Side-chain changes in a minibinder for a Butyrivibrio XRE-family domain

The target was the XRE-family helix-turn-helix domain of a DNA-binding transcriptional regulator from Butyrivibrio.

Target sequence: MGFADELQKARKDKNISQEELAEMLGVSRQSVSKWERSEGYPEVETLIAIAKNLHLSLDSLMHDELAQISDFEELSTLDADIYGPKLKTVAIDTVVKACMGTSPTNFEWIAGFFPEINFNDEFARIGRTRIQDVEDAQKELLKAINV

Starting minibinder sequence: SAVREARDLIARMSAVKAKLQELLALYKAGQVTEQFRKELNEAVMAYFGVYNEIARYIKDNPGESVKALRKEALRVLRQAQSILLRIVKRLFNQ

Here is the predicted structure of the unmutated complex.
């Protein structure tokens, strides 16, 4: 499962044994072993401690392959508070190119995070853009959303 | 049937989402009680359980006849996860 794999990867990346992690968290080694086998999940306070001790973002620890967005047109269905900051890390030229090939609803959602940008002026500035470059920009934007 | 199974999973994850919405409201109202913590842990465990069942359903049912239902199950899963992250991030930053 996503959580189990993420926990094991992070623990191994820090070169920490299951016993060492259990000691750090104040739990049994059996608890850590069960979590890494998808046979249980920690309580919320322990989940927070895992993130703090392993220096993981909660997004990374709780985000999973199924939660990842593969359809660029579904961006407008996302929680703005969670995904807006991620979207704002993307270079403006990439955002503008990605918007050249999207629905009006999706465009308005995306553009709402960049109120200082006049997208019509930016479309004119960048000009004619190959379909592949639009699609490449959309893939790049999706990568930022899925971090 | 695959249709009935998808609708059951969507309903169950929607119930988890609704519970998490209630818990987020309680958190914002400053009502972080022992009952809140108990219910939050129960909701998190339910989230992971239904998540695993949705994952299995998607693997077992790749066909076009249930594509819209697979998408809806993933949409409700992401909505529940987003609310869960809001709660956990607030607890993290205390």
């Amino acid at each position: 499962m996503g959580f189990a794999d993420e926990l094991q990867k992070a623990r191994k990346d820090k070169n920490i044994s299951q016993e060492e992690l259990a000691e750090m968290l104040g739990v049994s080694r059996q608890s850590v072993s069960k979590w890494e086998r998808s046979e249980g999940y920690p309580e919320v306070e322990t989940l927070i401690a895992i993130a703090k001790n392993l220096h993981l973002s909660l997004d990374s620890l709780m985000h999973d392959e199924l939660a990842q967005i593969s359809d660029f047109e579904e961006l407008s269905t996302l929680d703005a508070d969670i995904y807006g900051p991620k979207l704002k890390t993307v270079a403006i030229d990439t955002v503008v190119k990605a918007c050249m090939g999207t629905s009006p609803t999706n465009f308005e959602w995306i553009a709402g995070f960049f109120p200082e940008i006049n997208f019509n002026d930016e479309f004119a500035r960048i000009g004619r853009t190959r379909i592949q470059d639009v699609e490449d920009a959309q893939k790049e934007l999706l990568k930022a959303i899925n971090v | 049937s695959a249709v009935r199974e998808a609708r059951d999973l969507i309903a169950r994850m929607s119930a988890v989402k609704a519970k998490l919405q209630e818990l987020l409201a309680l958190y914002k109202a400053g009502q972080v009680t022992e009952q809140f913590r108990k219910e939050l842990n129960e909701a998190v465990m339910a989230y992971f359980g239904v998540y695993n069942e949705i994952a299995r359903y998607i693997k077992d049912n790749p066909g076009e006849s249930v594509k819209a239902l697979r998408k809806e199950a993933l949409r409700v899963l992401r909505q529940a996860q987003s609310i869960l992250l809001r709660i956990v991030k607030r607890l993290f930053n205390q």

All structures and binding changes were predicted and scored by computer, with nothing measured at the bench.

The first mutant combined p.Leu40Tyr, p.Tyr51His and p.Ala55Tyr in the binder's second helix. Leu40 had rested on target Val44, Tyr51 had hydrogen-bonded to target Asp64 and lain against Leu66, and Ala55 had grazed that same leucine. By the score, the mutant was far inferior to the starting design, which remained the incumbent. It could not be placed on the target with confidence, so no contacts were available to explain the loss.

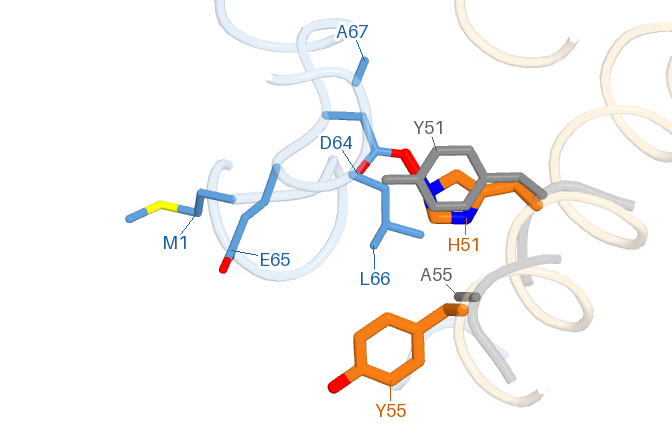
Binder p.Tyr51His and p.Ala55Tyr near target Asp64 and Leu66, with old side chains gray, new ones orange and target residues blue. Only one of the repeated predictions is pictured each time, with dashes for its possible hydrogen bonds; the description keeps to bonds found in a majority of the models.

In the third helix, p.Arg78Ile and p.Arg86Tyr replaced arginines that had formed salt bridges, Arg78 with target Glu74 and Arg86 with target Asp79 and Asp81. The mutant scored about level with the incumbent and was not kept. Ile78 retained the arginine's packing against target Ala67 and Ile69, and Tyr86 still met target Ile82. Gains elsewhere, including a salt bridge from binder Lys28 to target Asp81, may have offset the lost charge pairs.

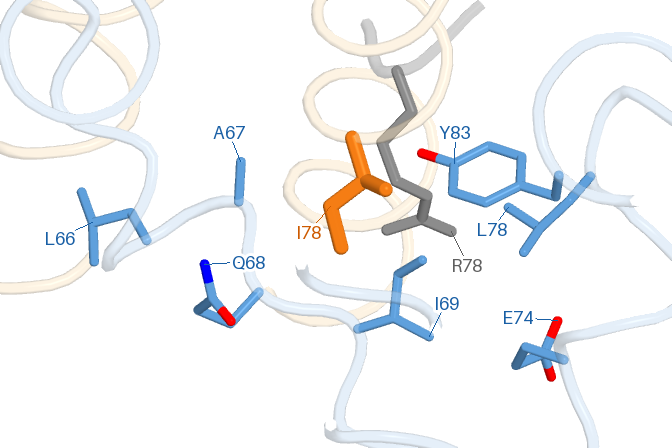
Binder p.Arg78Ile beside target Ala67, Ile69 and Glu74.

Next, p.Leu40Phe and p.Leu74Met altered binder leucines that had leaned on target Val44 and Leu66, respectively. The result was inferior by the score. Phe40 still reached target Val44, but Met74 only brushed Leu66. The flexible methionine may have fitted that nonpolar spot less snugly than a branched leucine, though the larger ring at position 40 could also have contributed.

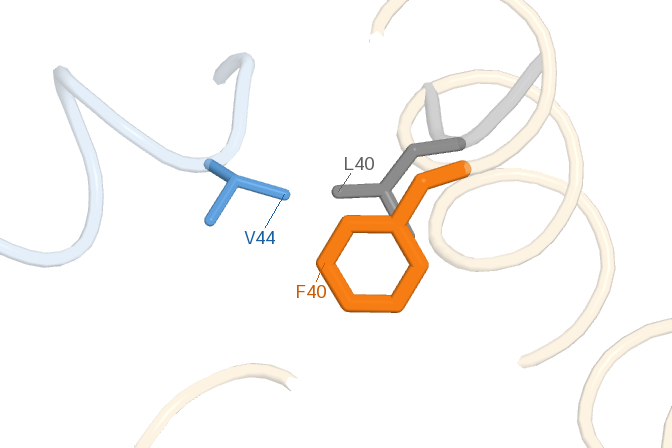
Binder p.Leu40Phe beside target Val44.

Another mutant paired p.Asn52Phe in the second helix with p.Gln81His in the third. Asn52 had hydrogen-bonded to target Tyr41, and Gln81 to target His63 and the Met62 backbone. The score hardly moved, and the incumbent stayed. Phe52 found no stable partner, while His81 preserved the backbone bond and settled against target Asp64 and Ala67. Histidine, which can also donate a hydrogen bond, appeared to be a workable substitute for glutamine.

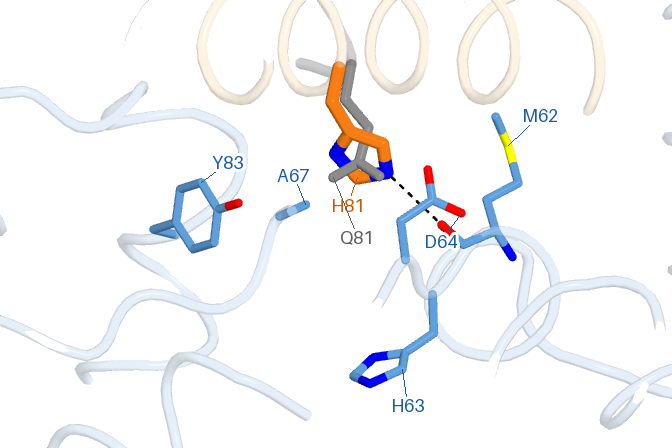
Binder p.Gln81His with target Met62, His63, Asp64 and Ala67.

The mutations p.Lys71Val, p.Arg75His and p.Arg78Phe ran along the third helix. Lys71 had paired with target Asp71 and Arg78 with target Glu74, while Arg75 had skimmed Glu74 and Thr77. This combination scored as inferior. The salt bridges disappeared, Phe78 met only target Ala67, and binder Leu74 slipped off target Leu66. Since an earlier mutant had tolerated losing Arg78, the cost may have come from removing several positive charges facing an acidic stretch.

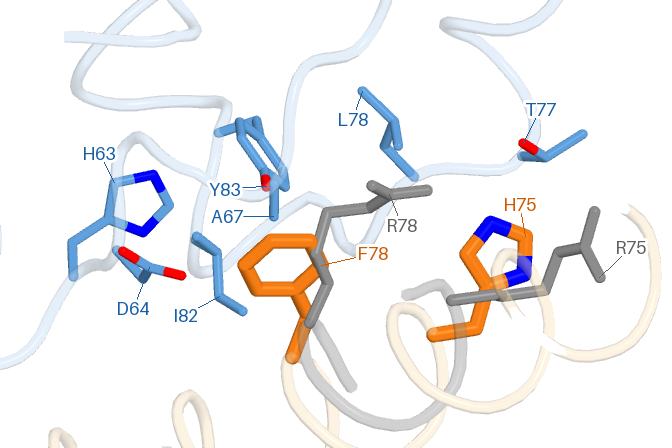
Binder p.Arg78Phe and p.Arg75His near target Ala67 and Thr77.

Then came p.Tyr51Arg with p.Arg86Asn. Tyr51 had offered target Asp64 an uncharged hydrogen bond, and Arg86 had lain across target Asp79, Asp81 and Ile82. Far superior by the score, this mutant became the incumbent, carrying both mutations forward. Arg51 made a salt bridge to target Asp64 while still lying on Leu66, and Asn86 hydrogen-bonded to target Asp79 and Asp81. Arginine's charged tip and long stem probably suited an acid next to a leucine, although neither mutation was tested alone.

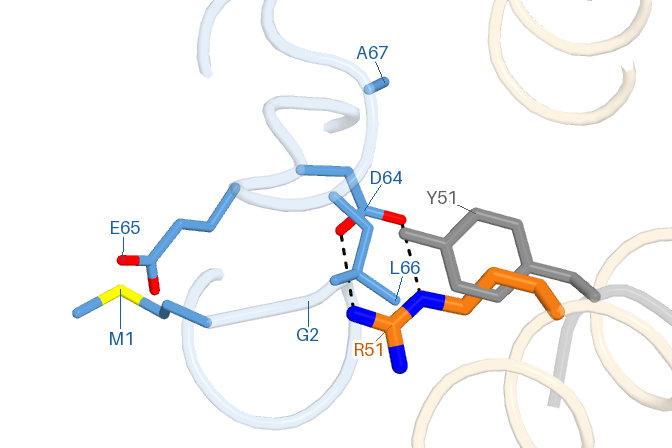
Binder p.Tyr51Arg with target Asp64, Glu65 and Leu66.

On that background, p.Gln79Thr and p.Leu84Trp changed the third helix, where Gln79 had hydrogen-bonded to target Thr77 and Leu84 had touched target Met62. The outcome was essentially a tie, and neither was retained. Trp84 reached target Leu47 as well as Met62, but Thr79 made no lasting contact and binder Leu40 left target Val44. The gains and losses may have cancelled.

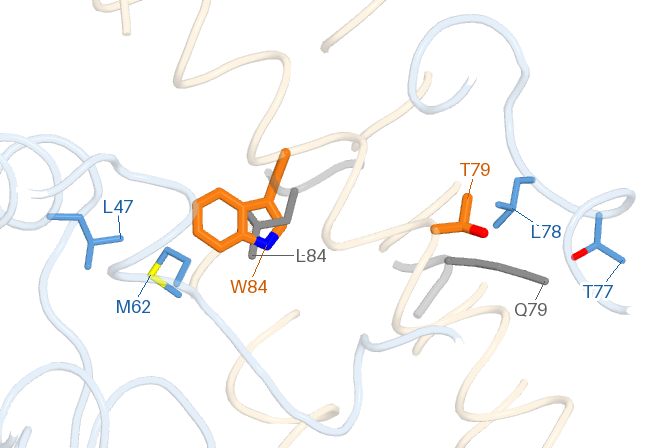
Binder p.Leu84Trp and p.Gln79Thr with target Leu47, Met62 and Thr77.

Two phenylalanines were exchanged in p.Phe48Val and p.Phe92Trp. Phe48, in the second helix, had contacted target Phe3 and Tyr41, while Phe92, near the binder's end, had covered target Ile48, Lys52 and Leu58. The score rated the pair superior, and both entered the incumbent. Trp92 extended to target Ala51, Val48 stayed on target Tyr41, and binder Tyr47 gained a hydrogen bond to target Asp64. The broader ring may have helped, or the smaller valine may have let its neighbors settle closer.

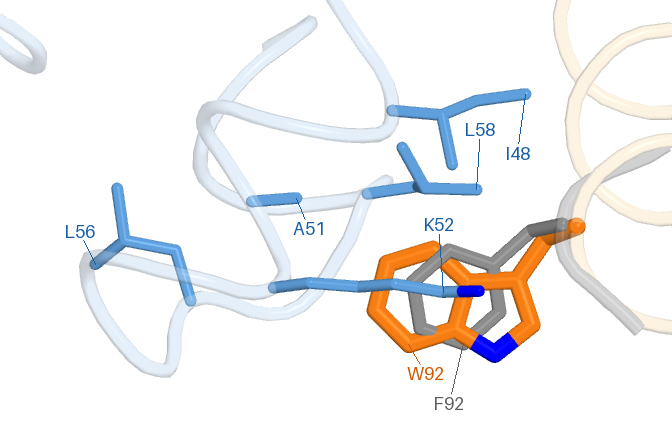
Binder p.Phe92Trp against target Ile48, Ala51, Lys52 and Leu58.

The following mutant carried p.Val44Leu and p.Arg78Val. The binder's Val44 had touched target Tyr41, and Arg78 had engaged target Ala67, Ile69, Glu74 and the Gln68 backbone. It scored much like the incumbent, which stood. Leu44 spread across target Tyr41, Glu43 and Val44, whereas Val78 held only target Ala67. Fuller packing on the second helix plausibly balanced the loss on the third.

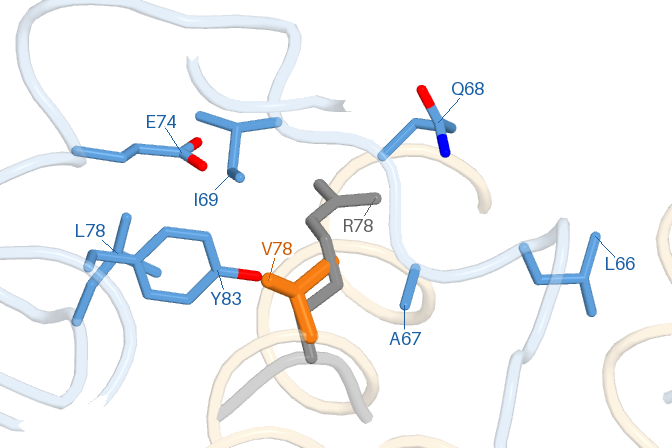
Binder p.Arg78Val near target Ala67, Gln68, Ile69 and Glu74.

With p.Tyr47Phe and p.Lys89Ala, two binder side chains were trimmed. Tyr47 had touched target Met1 and hydrogen-bonded to Asp64, while Lys89 had lain along target Leu58 and Ile82 and formed a salt bridge with Asp59. This mutant was far inferior by the score. Lacking the hydroxyl, Phe47 had no consistent partner, and Ala89 scarcely reached target Leu58. Losing polar links to the target's aspartates was the likely cause, though the share of each mutation was unclear.

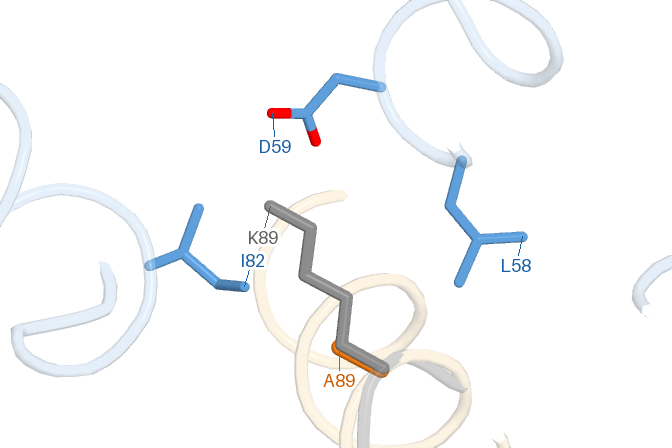
Binder p.Lys89Ala with target Leu58, Asp59 and Ile82.

The mutations p.Asn52Asp, p.Gln81Ser and p.Ile83Trp came together. By now Asn52 had no regular contact, Gln81 met target Ala67 and the Met62 backbone, and Ile83 just grazed target Asp79. The score placed the mutant as inferior. Ser81 lost the backbone hydrogen bond, probably because it was too short, and neither Asp52 nor Trp83 gained a contact. An added negative charge may also have been unwelcome near this acidic target.

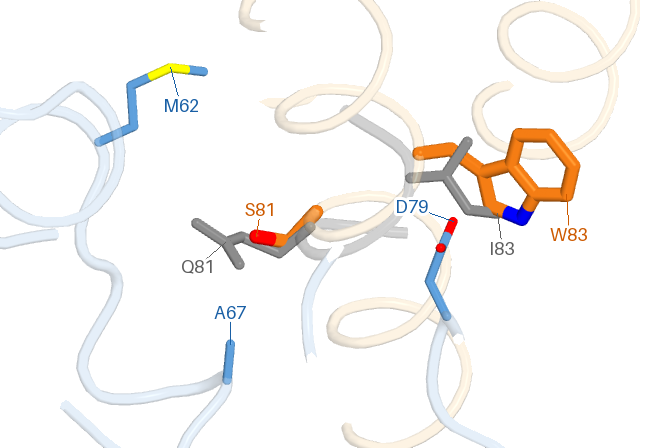
Binder p.Gln81Ser and p.Ile83Trp near target Met62, Ala67 and Asp79.

Next were p.Val48Ile, p.Arg51Lys and p.Val88Leu. Val48 had rested on target Tyr41, and Arg51 had bridged to target Asp64 and Glu65 while touching Met1 and Leu66. Val88 had nestled among target Val44, Ile48, Leu58 and Met62. Despite the conservative chemistry, the mutant scored as far inferior. Ile48 of the binder kept its contact, but Lys51 held only target Asp64, and Leu88 lost target Ile48 and Leu58. Lysine probably could not match the span of arginine's broad tip, and leucine may have been the wrong shape for the valine's niche.

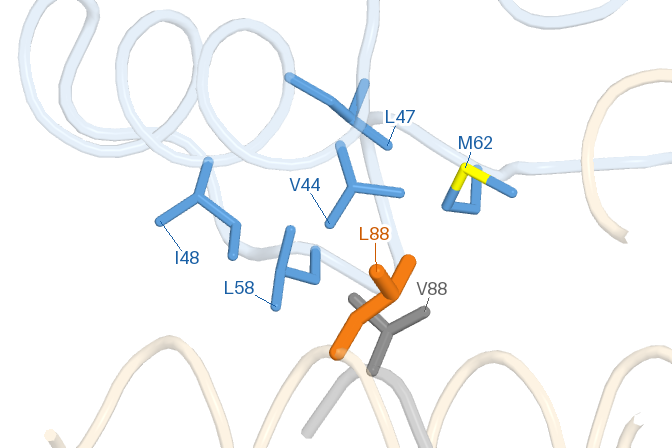
Binder p.Val88Leu among target Val44, Ile48, Leu58 and Met62.

Another combination joined p.Leu40Arg, p.Arg51Lys and p.Lys89Leu. Leu40 had sat on target Val44, Arg51 had paired with target Asp64 and Glu65, and Lys89 with target Asp59. The result was far inferior by the score. Arg40 gained a salt bridge to target Glu45, but Lys51 again reached only Asp64. Leu89 preserved the packing on target Leu58 and Ile82 without the charge pair, suggesting that nonpolar contact alone might not suffice there.

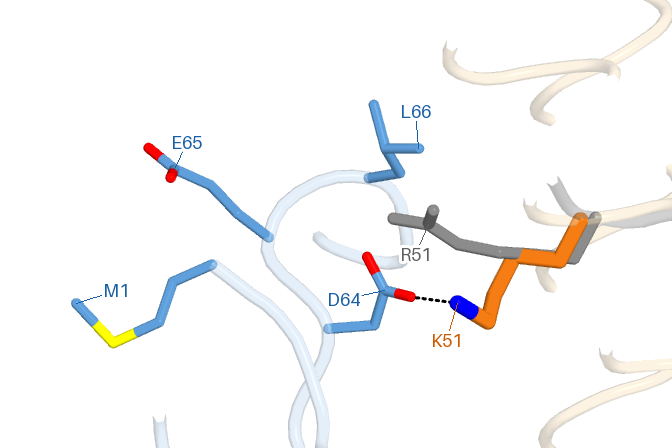
Binder p.Arg51Lys with target Met1, Asp64, Glu65 and Leu66.

Late in the third helix, p.Leu85Phe was combined with p.Leu91Arg. Leu85 had fitted among target Leu58, Asp59, Met62 and Ile82, while Leu91 had only skirted target Val44 and Ile48. By the score, the pair proved inferior. Phe85 lost target Ile82, and Arg91 took up target Glu45 as binder Arg37 let go of it. The new salt bridge thus looked like a mere exchange, and the rigid ring may have fitted less well than leucine.

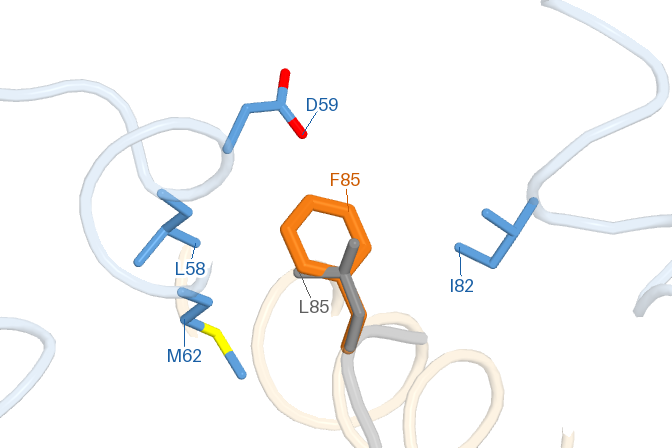
Binder p.Leu85Phe among target Leu58, Asp59, Met62 and Ile82.

The mutation p.Arg51Lys was also tried with p.Ser82Phe. Arg51 had spanned target Met1, Asp64, Glu65 and Leu66, and Ser82 had hydrogen-bonded to the backbone of target Asp79 and touched Tyr83. An inferior score followed. Lys51 lay against target Asp64 without a salt bridge, and Phe82 traded the serine's contacts for target Ile82. Every mutant with Lys51 had fared poorly, pointing to a preference for arginine, although other mutations always accompanied it.

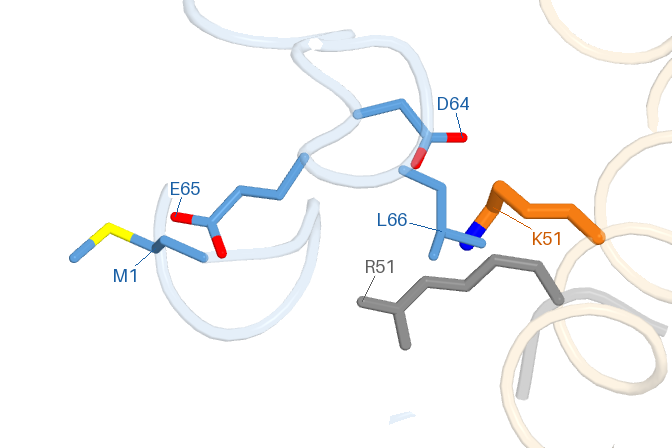
Binder p.Arg51Lys beside target Asp64, Glu65 and Leu66.

A further mutant brought together p.Val48Lys, p.Leu77Tyr and p.Lys89Gln. Val48 had contacted target Tyr41, Leu77 target Leu66 and Ala67, and Lys89 target Leu58, Asp59 and Ile82. It came out inferior by the score. Lys48 stayed on target Tyr41, and Tyr77 gained a hydrogen bond to target Asp64 while binder Tyr47 lost its own. Gln89 kept only target Leu58. Competition around Asp64 and the missing bridge to Asp59 were both plausible causes.

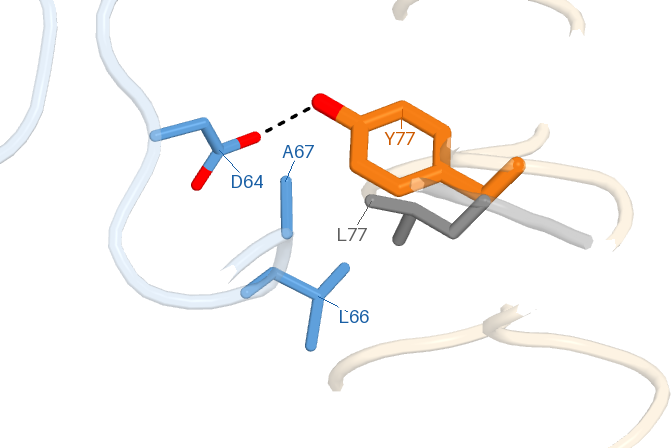
Binder p.Leu77Tyr near target Asp64, Leu66 and Ala67.

Then p.Val44Leu and p.Gln81His reappeared alongside p.Trp92His. Binder Val44 had touched target Tyr41, Gln81 had met target Ala67 and the Met62 backbone, and Trp92 had covered target Ile48, Ala51, Lys52 and Leu58. This mutant was superior by the score and took over as the incumbent. Leu44 added target Glu43 and Val44, His81 preserved the glutamine's contacts, and His92 gave up only target Ala51. Leucine's longer reach was a plausible contributor, now with Arg78 still in place, but no mutant isolated it.

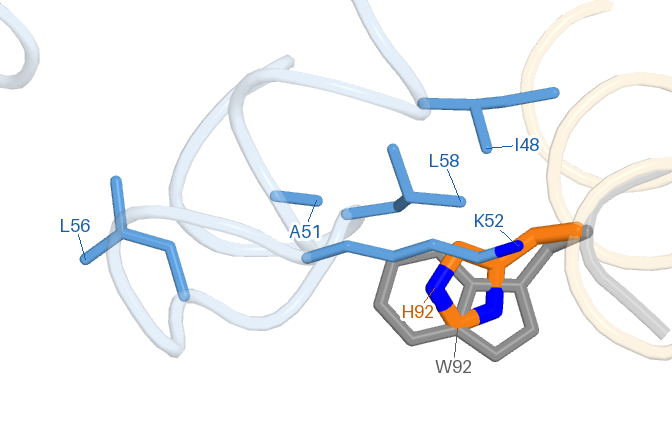
Binder p.Trp92His against target Ile48, Ala51, Lys52 and Leu58.

The adjacent mutations p.His81Phe and p.Ser82Tyr replaced residues that had hydrogen-bonded to the target backbone, at Met62 and Asp79 respectively. The score judged the mutant inferior. Phe81 packed against target Met62, Asp64, Ala67 and Val147, and Tyr82 against target Ile82 and Lys86, but the backbone bonds vanished. Binder Arg78 and Gln79 lost hydrogen bonds too, so the added bulk apparently did not repay the disturbance to this polar network.

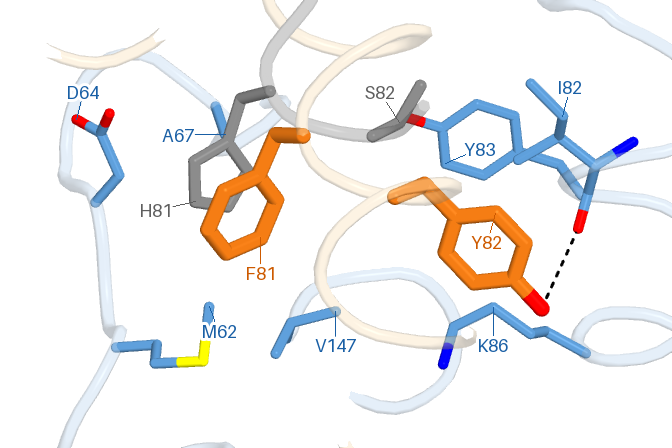
Binder p.Ser82Tyr and p.His81Phe near target Met62, Ala67, Ile82 and Lys86.

The best design overall was therefore the incumbent carrying p.Val44Leu, p.Phe48Val, p.Tyr51Arg, p.Gln81His, p.Arg86Asn and p.Phe92His relative to the start. It was far superior to the starting design by the score, and its interface was predicted with confidence.

Final minibinder sequence: SAVREARDLIARMSAVKAKLQELLALYKAGQVTEQFRKELNEALMAYVGVRNEIARYIKDNPGESVKALRKEALRVLRQAHSILLNIVKRLHNQ

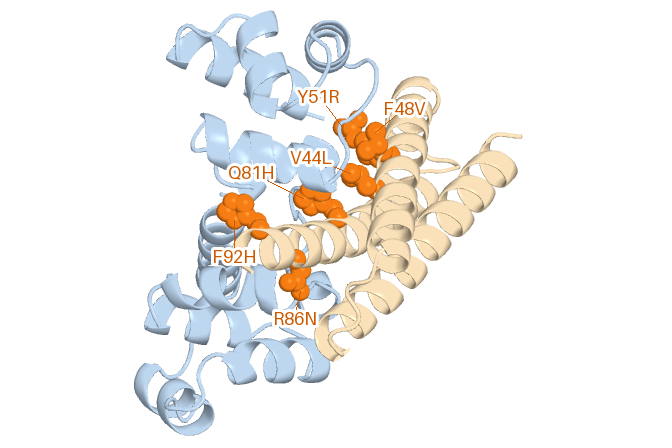
The final complex, with the target pale blue, the binder pale orange and side chains that differ from the start as orange spheres.

Taken together, the predictions favored a binder that covered the target's nonpolar patches and met the surrounding acids with positive charges or hydrogen-bond donors. On the second helix, that meant arginine at 51 facing target Asp64 and Glu65, tyrosine at 47 also bonding to Asp64, and aliphatic side chains at 40, 44 and 48 over target Tyr41 and Val44. On the third, it meant Leu85 and Val88 against target Leu58 and Met62, Lys89 paired with target Asp59, and a ring at 92 over target Ile48 and Lys52. Histidine or glutamine at 81 and serine at 82 bonded to the target backbone, while asparagine at 86 served target Asp79 and Asp81.

Because mutations always came in groups, the warnings were inferences. The predictions disfavored mutants with lysine at 51, no charge at 89, no hydroxyl at 47, aromatic rings at 82, or larger residues at 40, 85 and 88. Arg78 could be replaced in some combinations, but removing it together with Lys71 and Arg75 lowered predicted binding, and new contacts often failed to compensate for the polar links they displaced.